The starting design is an 80-residue minibinder of four helices, modelled against a VTC domain-containing protein from Actinomycetes.

Target sequence: MTPVGLADVLGQAALQTRVDRKYVVPVHQLPDLLGQLAAYAQVLEIDGERSFRYESVYFDTPLLASYHCAAYRRRRRFKVRTRTYLDSAQCWLEVKISGARGSITKHRLPYHPQDRATVRPGRAFVDEALVREAVAPASGSTLAPVLVTGYRRTTLLLPATASRVTVDTALTWQDGDLVLRLPDLAVVETKTGSAATHADRLLWRAGLRPVRISKYATGLAALRPDLPDSPWRRTLRRHFQGGTAPVGTAPTTIPHRSVQEASCV

Starting binder: MTDEEVEEIMLPIYKELKKFSDDPEYQRLLKRFFKAFRAQIGKESVSPEALDEYNKANKELILFGKKRGASDAIIDALED

Folding the sequences together gives this model.
């Protein structure tokens, strides 16, 4: 598959209307899918690498306001997370707000990877972003780490449609001392203007249809079965059975403050 | 936040733009961005005007890089 640089991915994807579809794909089907895409796609390559490790720390209020806004399908929803690109040591504090008219507003702040488990250095930034977008809860509520997600991402650019495909593998979720691992599944996401991509059509021909999945909400619901899970119930039943175990001994490669050290803000 | 800590945060993100370090326009945009970034990190409050300035400074720096064929950051479309 032909490589492409990061600048070309960003330049080709800019200023377009997006339709986002997500698929749960068995990992053993990826070689055939990627083989069929090879003539139409360029793979993001940075310093000879095509698969990049991501870690996200999701923050929520004590009553899980972010989770419940999604679970009850409220018009305005928010997510607060750090995301670390482990291979480059880049870290961002992100506030994503989904609005009543389908609008999405994203606020991103460069962040120290050692602080990825606390909002404290960026708390004022988070609070102003939430207030500006008129999102309850009150901006003064404690935000504490709730869920850590991990995955490897491959990114494809499809120039003919100016569309992008991401393939996430080695999926993990950690809630305190519990870890969910789904090594045999991938999350494939397609982003396109208005028409279905070639990747969407290949997935549909393979009998794989778009699913409702959120790495935060679906992972948390899988690890906390007492939570309301209506939007993700089918995905949870079909794909998230088993795989939960006590935390292993494989530490992250980038230091971070522990939940205890970060304390609630 | 110390200047060293700010540099540690920023270097990996703007690595590609570093090749423009002699460009006066780049130097001006970067200075504006650092000032605006410092008004966000480690503060007890951020005004709406400070957030607006940060967003503008960040957008202009990214646009500078795109116009010259450089990447500014790894931007995955945001996970839900």
């Amino acid at each position: 598959m032909t490589p492409v640089g990061l600048a070309d991915v960003l330049g080709q994807a800019a200023l377009q209307t997006r339709v986002d579809r997500k698929y749960v794909v068995p990992v053993h089907q990826l070689p055939d899918l990627l083989g069929q895409l090879a003539a139409y796609a360029q793979v993001l390559e940075i310093d000879g690498e095509r698969s990049f490790r991501y870690e996200s720390v999701y923050f929520d209020t004590p009553l899980l306001a972010s989770y419940h806004c999604a679970a009850y399908r409220r018009r305005r929803r928010f997510k607060v997370r750090t995301r670390t690109y482990l291979d480059s040591a880049q870290c961002w504090l992100e506030v994503k707000i989904s609005g009543a008219r389908g609008s999405i507003t994203k606020h991103r702040l460069p962040y120290h990877p050692q602080d990825r488990a606390t909002v404290r250095p960026g708390r004022a930034f988070v609070d102003e972003a939430l207030v500006r977008e008129a999102v309850a809860p009150a901006s003064g509520s404690t935000l504490a780490p709730v869920l850590v997600t991990g995955y490897r991402r491959t990114t494809l650019l499809l120039p003919a449609t100016a569309s992008r495909v991401t393939v996430d593998t080695a999926l993990t979720w950690q809630d305190g001392d519990l870890v969910l691992r789904l090594p045999d599944l991938a999350v494939v996401e397609t982003k396109t203007g208005s028409a279905a991509t070639h990747a969407d059509r290949l997935l549909w021909r393979a009998g794989l249809r778009p699913v409702r999945i959120s790495k935060y909400a679906t992972g948390l619901a899988a690890l906390r079965p007492d939570l309301p899970d209506s939007p993700w119930r089918r995905t949870l039943r079909r794909h998230f059975q088993g795989g939960t175990a006590p935390v292993g001994t494989a530490p992250t490669t980038i230091p971070h403050r522990s939940v205890q050290e970060a304390s609630c803000v | 936040m110390t200047d060293e800590e700010v540099e540690e945060i920023m270097l990996p993100i703007y690595k590609e733009l570093k090749k423009f370090s002699d460009d006066p326009e780049y130097q001006r945009l970067l200075k504006r961005f650092f000032k605006a970034f410092r008004a966000q990190i480690g503060k007890e409050s951020v005004s709406p005007e400070a957030l607006d300035e940060y967003n503008k400074a960040n957008k202009e720096l990214i646009l500078f890089g795109k116009k010259r064929g450089a990447s500014d950051a790894i931007i995955d479309a945001l996970e839900d």

Helices 1 and 2 cover target Leu109, Pro110 and their neighbours, while helix 3 lies against target Phe125, Glu128 and Arg132. On helix 4, binder Glu79 pairs with target Arg81 and Arg153. All structures and binding effects here are computed estimates, presumably reasonable but unmeasured. Each trial alters the parent, the best design so far.

## Trial 1: V46H, S71M, E79H

Combining V46H in a loop with S71M and E79H in helix 4 gives a large predicted loss. In the parent, Val46 touches target Ala124 and Glu128, and Ser71 touches target Leu6 and Ala7. Removing Glu79's charge may be costly, but the variant cannot be placed reliably, so the cause is uncertain.

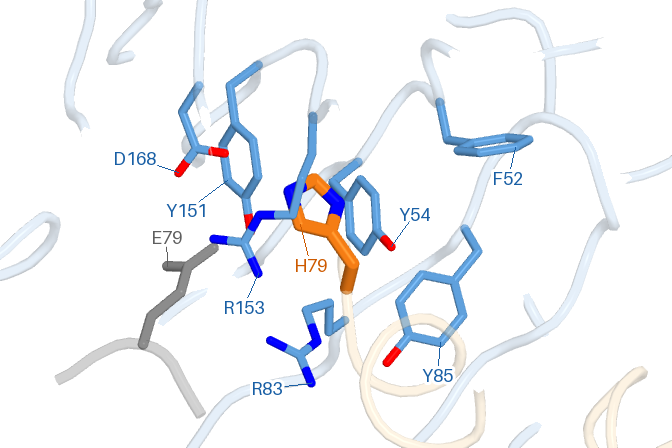
E79H overlaid on the parent's pose, with the old side chain gray, the new orange, and target residues including Arg83 and Arg153 blue. Only one of the repeated predictions is pictured each time, with dashes for its possible hydrogen bonds; the text follows the consensus of the predictions, so the two can differ.

## Trial 2: I9F

With I9F in helix 1, predicted binding is unchanged. Both side chains rest on target Pro110, Tyr111 and His112, suggesting that this patch accepts a ring without rewarding it. Ile9 stays.

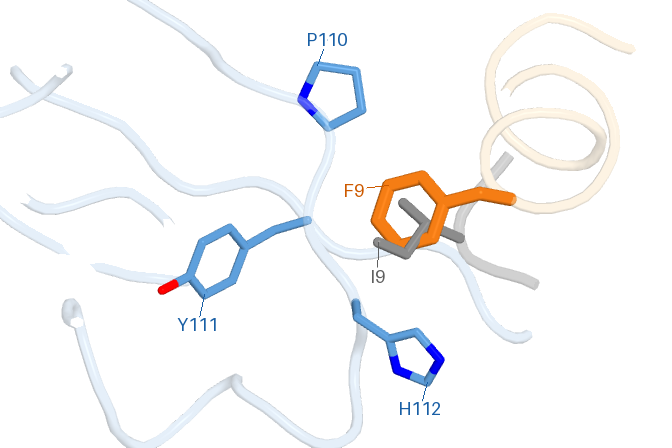
I9F beside target Pro110, Tyr111 and His112.

## Trial 3: D52E, A73T

The pair D52E (helix 3) and A73T (helix 4) is strongly disfavored by the calculation. The parent's Asp52 forms a salt bridge with target Arg132, and its Ala73 meets target Trp92. A longer acid or a branched side chain might fit poorly, but no dependable pose emerges to show this.

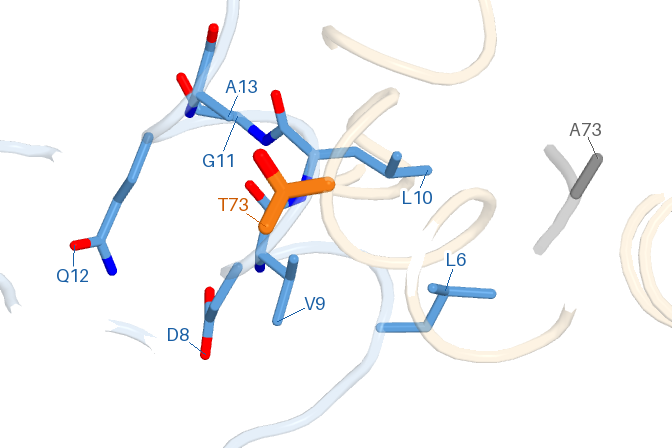
A73T overlaid on the parent's pose, with target Leu6, Val9 and Leu10.

## Trial 4: N55E, I75H

Together, N55E (helix 3) and I75H (helix 4) are predicted to destabilize the complex severely. Binder Asn55 only grazes target His107 and Arg132, as Ile75 does target Arg108. These faint contacts do not explain the result, and the variant's placement is unresolved.

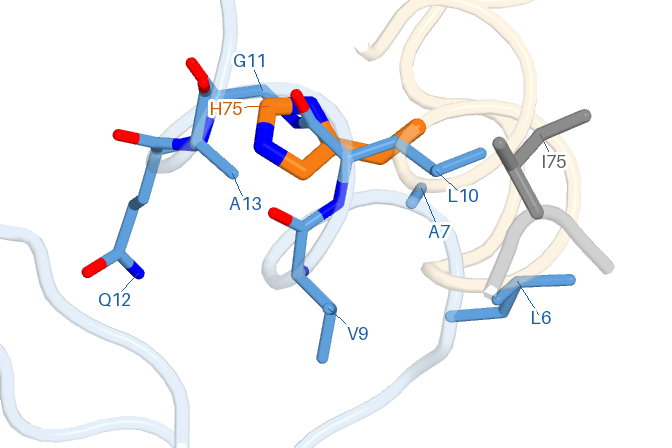
I75H overlaid on the parent's pose, with target Leu6, Ala7 and Leu10.

## Trial 5: E79D, D80M

At the binder's C-terminus, E79D and D80M make no predicted difference. The shorter acid trades target Arg81 and Arg153 for Lys106 and Arg108, close to the like charge of Glu94, while binder Met80 reaches target Leu10. These changes may cancel, and neither replacement is kept.

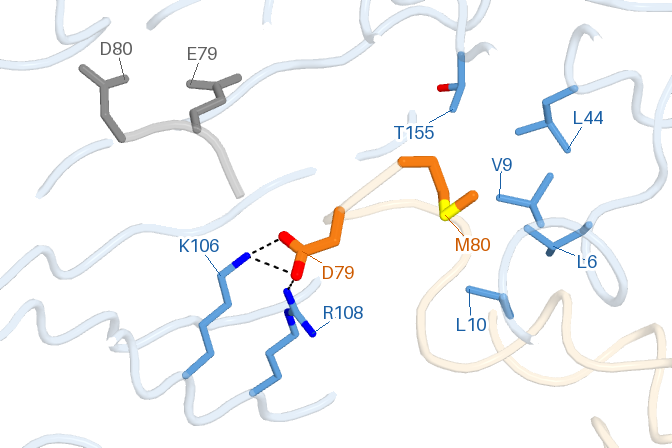
E79D and D80M superposed, with target Leu10, Lys106 and Arg108.

## Trial 6: I41Y

The replacement I41Y, in the loop after helix 2, brings a predicted gain. Tyrosine keeps isoleucine's contacts with target Tyr111 and Pro121, adds Leu109, and hydrogen-bonds to Asp115 and the His112 backbone. A broad ring with a polar tip appears to suit this mixed surface, even though binder Glu79 loses its bridge to target Arg81. This variant becomes the parent.

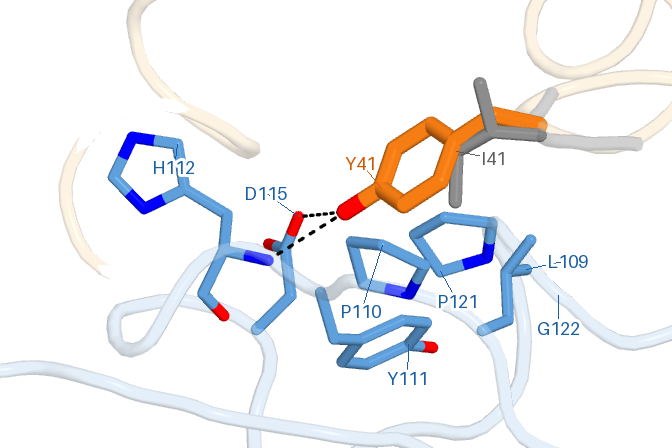
I41Y among target Leu109, Tyr111, His112, Asp115 and Pro121.

## Trial 7: Q40V, K66A, D76A

Q40V, K66A and D76A, in helices 2, 3 and 4 respectively, are predicted to boost binding. Val40 retains target Phe125 but gives up Leu109, and Ala66 makes only glancing contact. Where Asp76 hardly reaches target Arg108, Ala76 hydrogen-bonds to it through the binder backbone and lies against target Trp92.

The pose shifts: binder Leu51 and Asn55 engage target His107, while Tyr41 loses its hydrogen bonds. Smaller side chains may allow better seating, though no single replacement can be credited. All three carry forward.

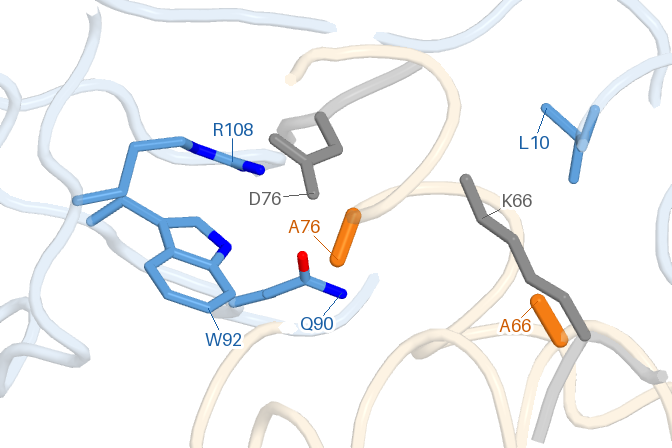
D76A and K66A superposed, with target Leu10, Trp92 and Arg108.

## Trial 8: P12T, L78E, E79Y

With P12T in helix 1 and L78E and E79Y in helix 4, predicted binding is sharply reduced. Position 12 remains marginal. Glu78 exchanges leucine's packing against target Leu10 and Leu44 for hydrogen bonds to target Tyr54 and Thr155. Tyr79 abandons the parent's salt bridges, now to target Arg83 and Arg153, and lies against Glu94, Lys106 and Arg108. The new contacts probably cannot repay the lost burial and charge pairing.

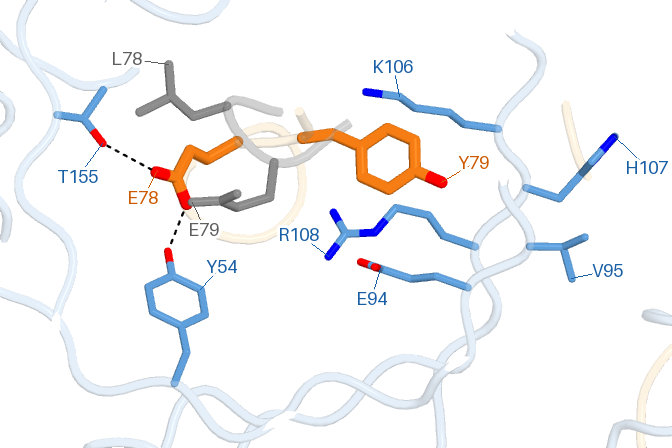
E79Y and L78E with target Tyr54, Glu94, Lys106, Arg108 and Thr155.

## Trial 9: Y54F, A66F

In helix 3, Y54F and A66F are neutral in the calculation. Binder Phe54 loses the hydrogen bond to the target's Arg108 backbone but still covers Leu109 and Phe125, while Phe66 settles against target Ala7 and Leu10. The hydroxyl may be dispensable, or the added packing may offset its removal. The parent stands.

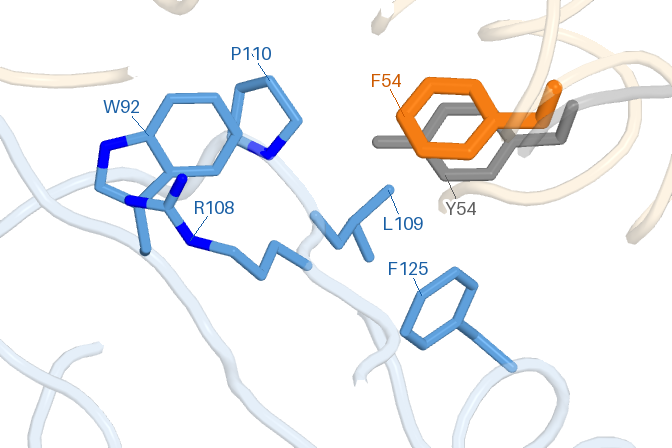
Y54F beside target Arg108, Leu109, Pro110 and Phe125.

## Trial 10: P12L, D72N, I74F

P12L in helix 1, with D72N and I74F in helix 4, is predicted to diminish binding. Leu12 gains packing with target His112 and Pro113, and Phe74 with target Leu6 and Leu10, but position 72 loses its backbone hydrogen bond to target Gln90. The extra nonpolar contact apparently fails to compensate for this or for the missing proline.

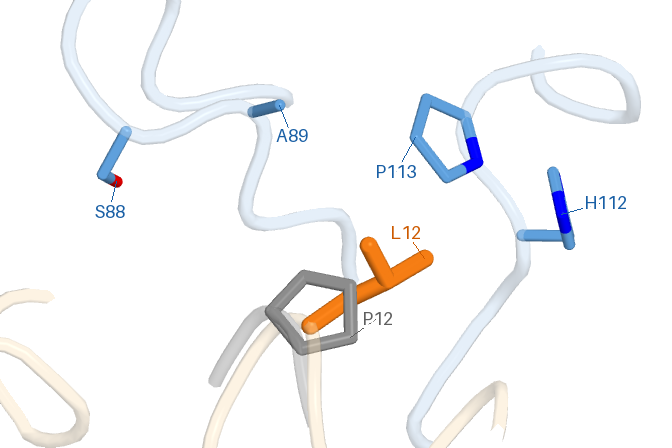
P12L near target Ser88, His112 and Pro113.

## Trial 11: E8N, L51N

Introducing E8N (helix 1) and L51N (helix 3) yields a predicted loss. Glu8 has only a faint contact with target His112 to lose. Leu51, however, spans target His107, Phe125, Glu128, Ala129 and Arg132, of which asparagine keeps only Glu128. Binder Val40 and Asn55 also lose contacts. Placing a polar amide in this packed site is the likelier cause.

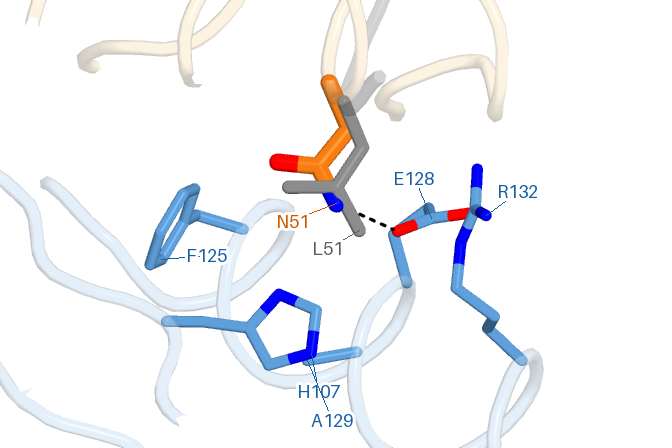
L51N with target His107, Phe125, Glu128, Ala129 and Arg132.

## Trial 12: I75R, D80M

I75R in helix 4 and the terminal D80M are predicted to stabilize the complex. Arg75 preserves contact with target Ile46 and Tyr85 and adds Leu44, a reminder that arginine offers a long packing surface as well as a charge. Met80 loses a backbone hydrogen bond to target Lys106, but neighbouring Glu79 gains a hydrogen bond to target Tyr85 and a salt bridge to Arg108. Part of the benefit may therefore be indirect. Both replacements enter the parent.

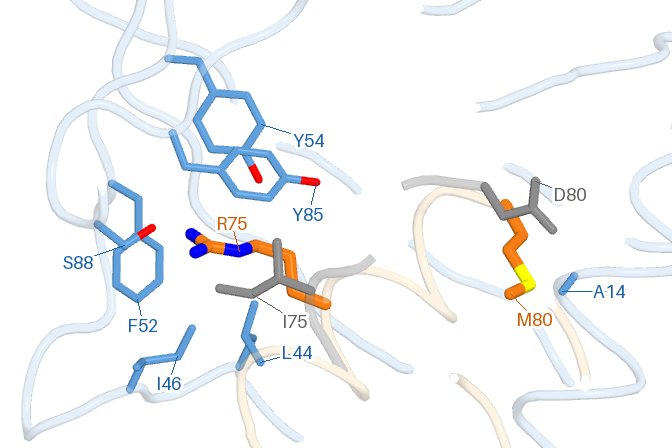
I75R and D80M with target Leu44, Ile46 and Tyr85.

## Trial 13: M10Y, P12T

The helix 1 replacements M10Y and P12T produce a large predicted loss. Tyr10 gives up methionine's contact with target Pro110, and Thr12 merely brushes target Gln90, whereas proline rests on both Ser88 and Gln90. The binder shifts and its Leu51 leaves target His107 and Arg132, suggesting that the disturbance spreads across the interface.

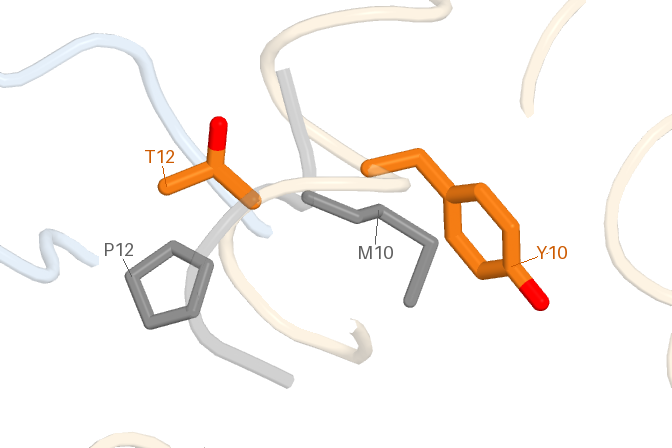
P12T and M10Y superposed, with no target residue near enough to draw.

## Trial 14: P12M, N58R, E79W

P12M, N58R and E79W, in helices 1, 3 and 4, are heavily disfavored by the calculation. The binder adopts a different pose, with Met12 on target Leu6 and neither Arg58 nor Trp79 in steady contact. Tryptophan cannot reproduce glutamate's salt bridges to target Arg83, Arg108 and Arg153, which plausibly contributes.

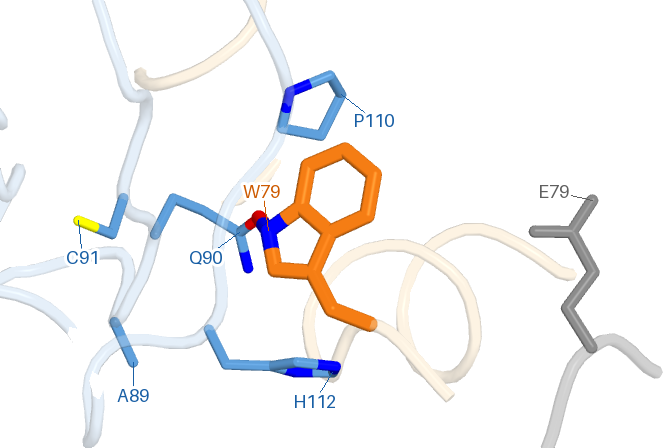
E79W superposed, with target Gln90, Pro110 and His112.

## Trial 15: L11S

L11S in helix 1 leaves predicted binding essentially unchanged. Leucine only skims target Gln90, and serine makes no lasting contact. Nearby packing rearranges, but the position seems peripheral. Leu11 is retained.

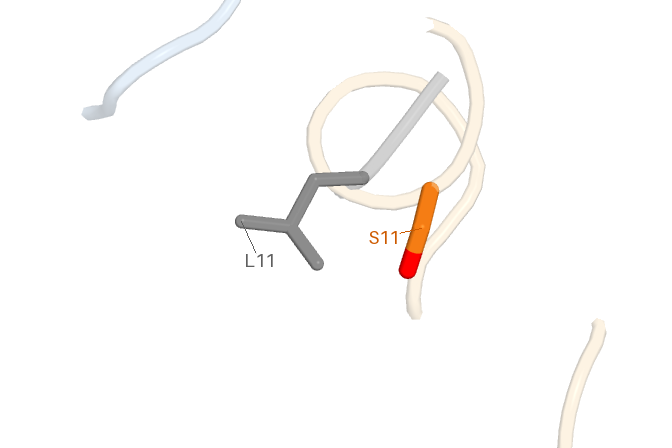
L11S, with no target residue near enough to draw.

## Trial 16: N55D

For N55D in helix 3, the prediction is neither gain nor loss. Amide and carboxylate both hydrogen-bond to target His107, so an acceptor of this length may suffice. Asn55 stays.

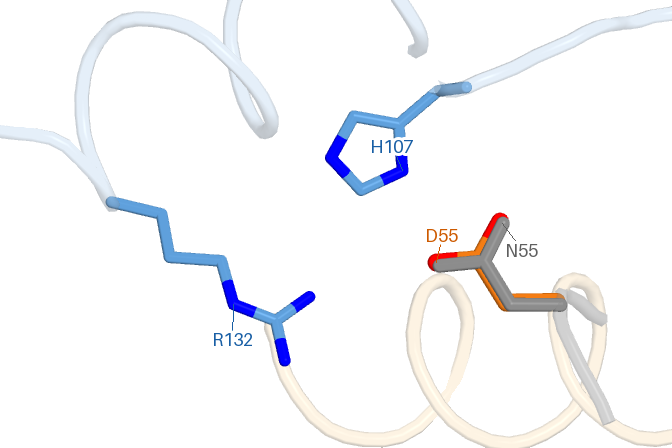
N55D beside target His107 and Arg132.

## The resulting design

The best design comes from trial 12. It carries Q40V, I41Y, K66A, I75R, D76A and D80M, and its predicted binding is greatly improved over the start.

Final binder: MTDEEVEEIMLPIYKELKKFSDDPEYQRLLKRFFKAFRAVYGKESVSPEALDEYNKANKELILFGAKRGASDAIRAALEM

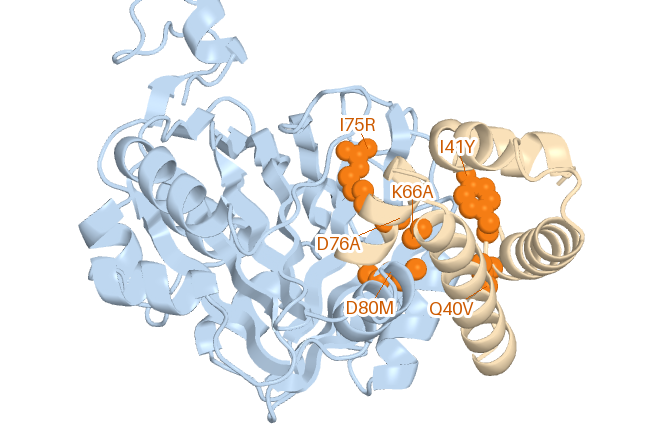
The final complex, with the target pale blue, the binder pale orange and side chains that differ from the start as orange spheres.

The predictions favor nonpolar cover for target Leu109, Pro110, Tyr111 and Phe125, supplied by binder Ile9, Met10, Phe37, Val40, Tyr41, Leu51 and Tyr54. Tyrosine at 41 is the only replacement with a predicted gain on its own. On helix 4, they favor an acid at 79 facing the target's arginines, with Leu78 and the long Arg75 packing nearby. Binder Asp52 pairs with target Arg132, while position 55 accepts an amide or an acid, and position 9 isoleucine or phenylalanine.

The calculations disfavor variants that put a ring at 79, make 51 or 78 polar, or replace Pro12, as well as the pairs D52E with A73T and N55E with I75H. Each of these cautions rests on combined replacements, so the cost of any one remains an inference.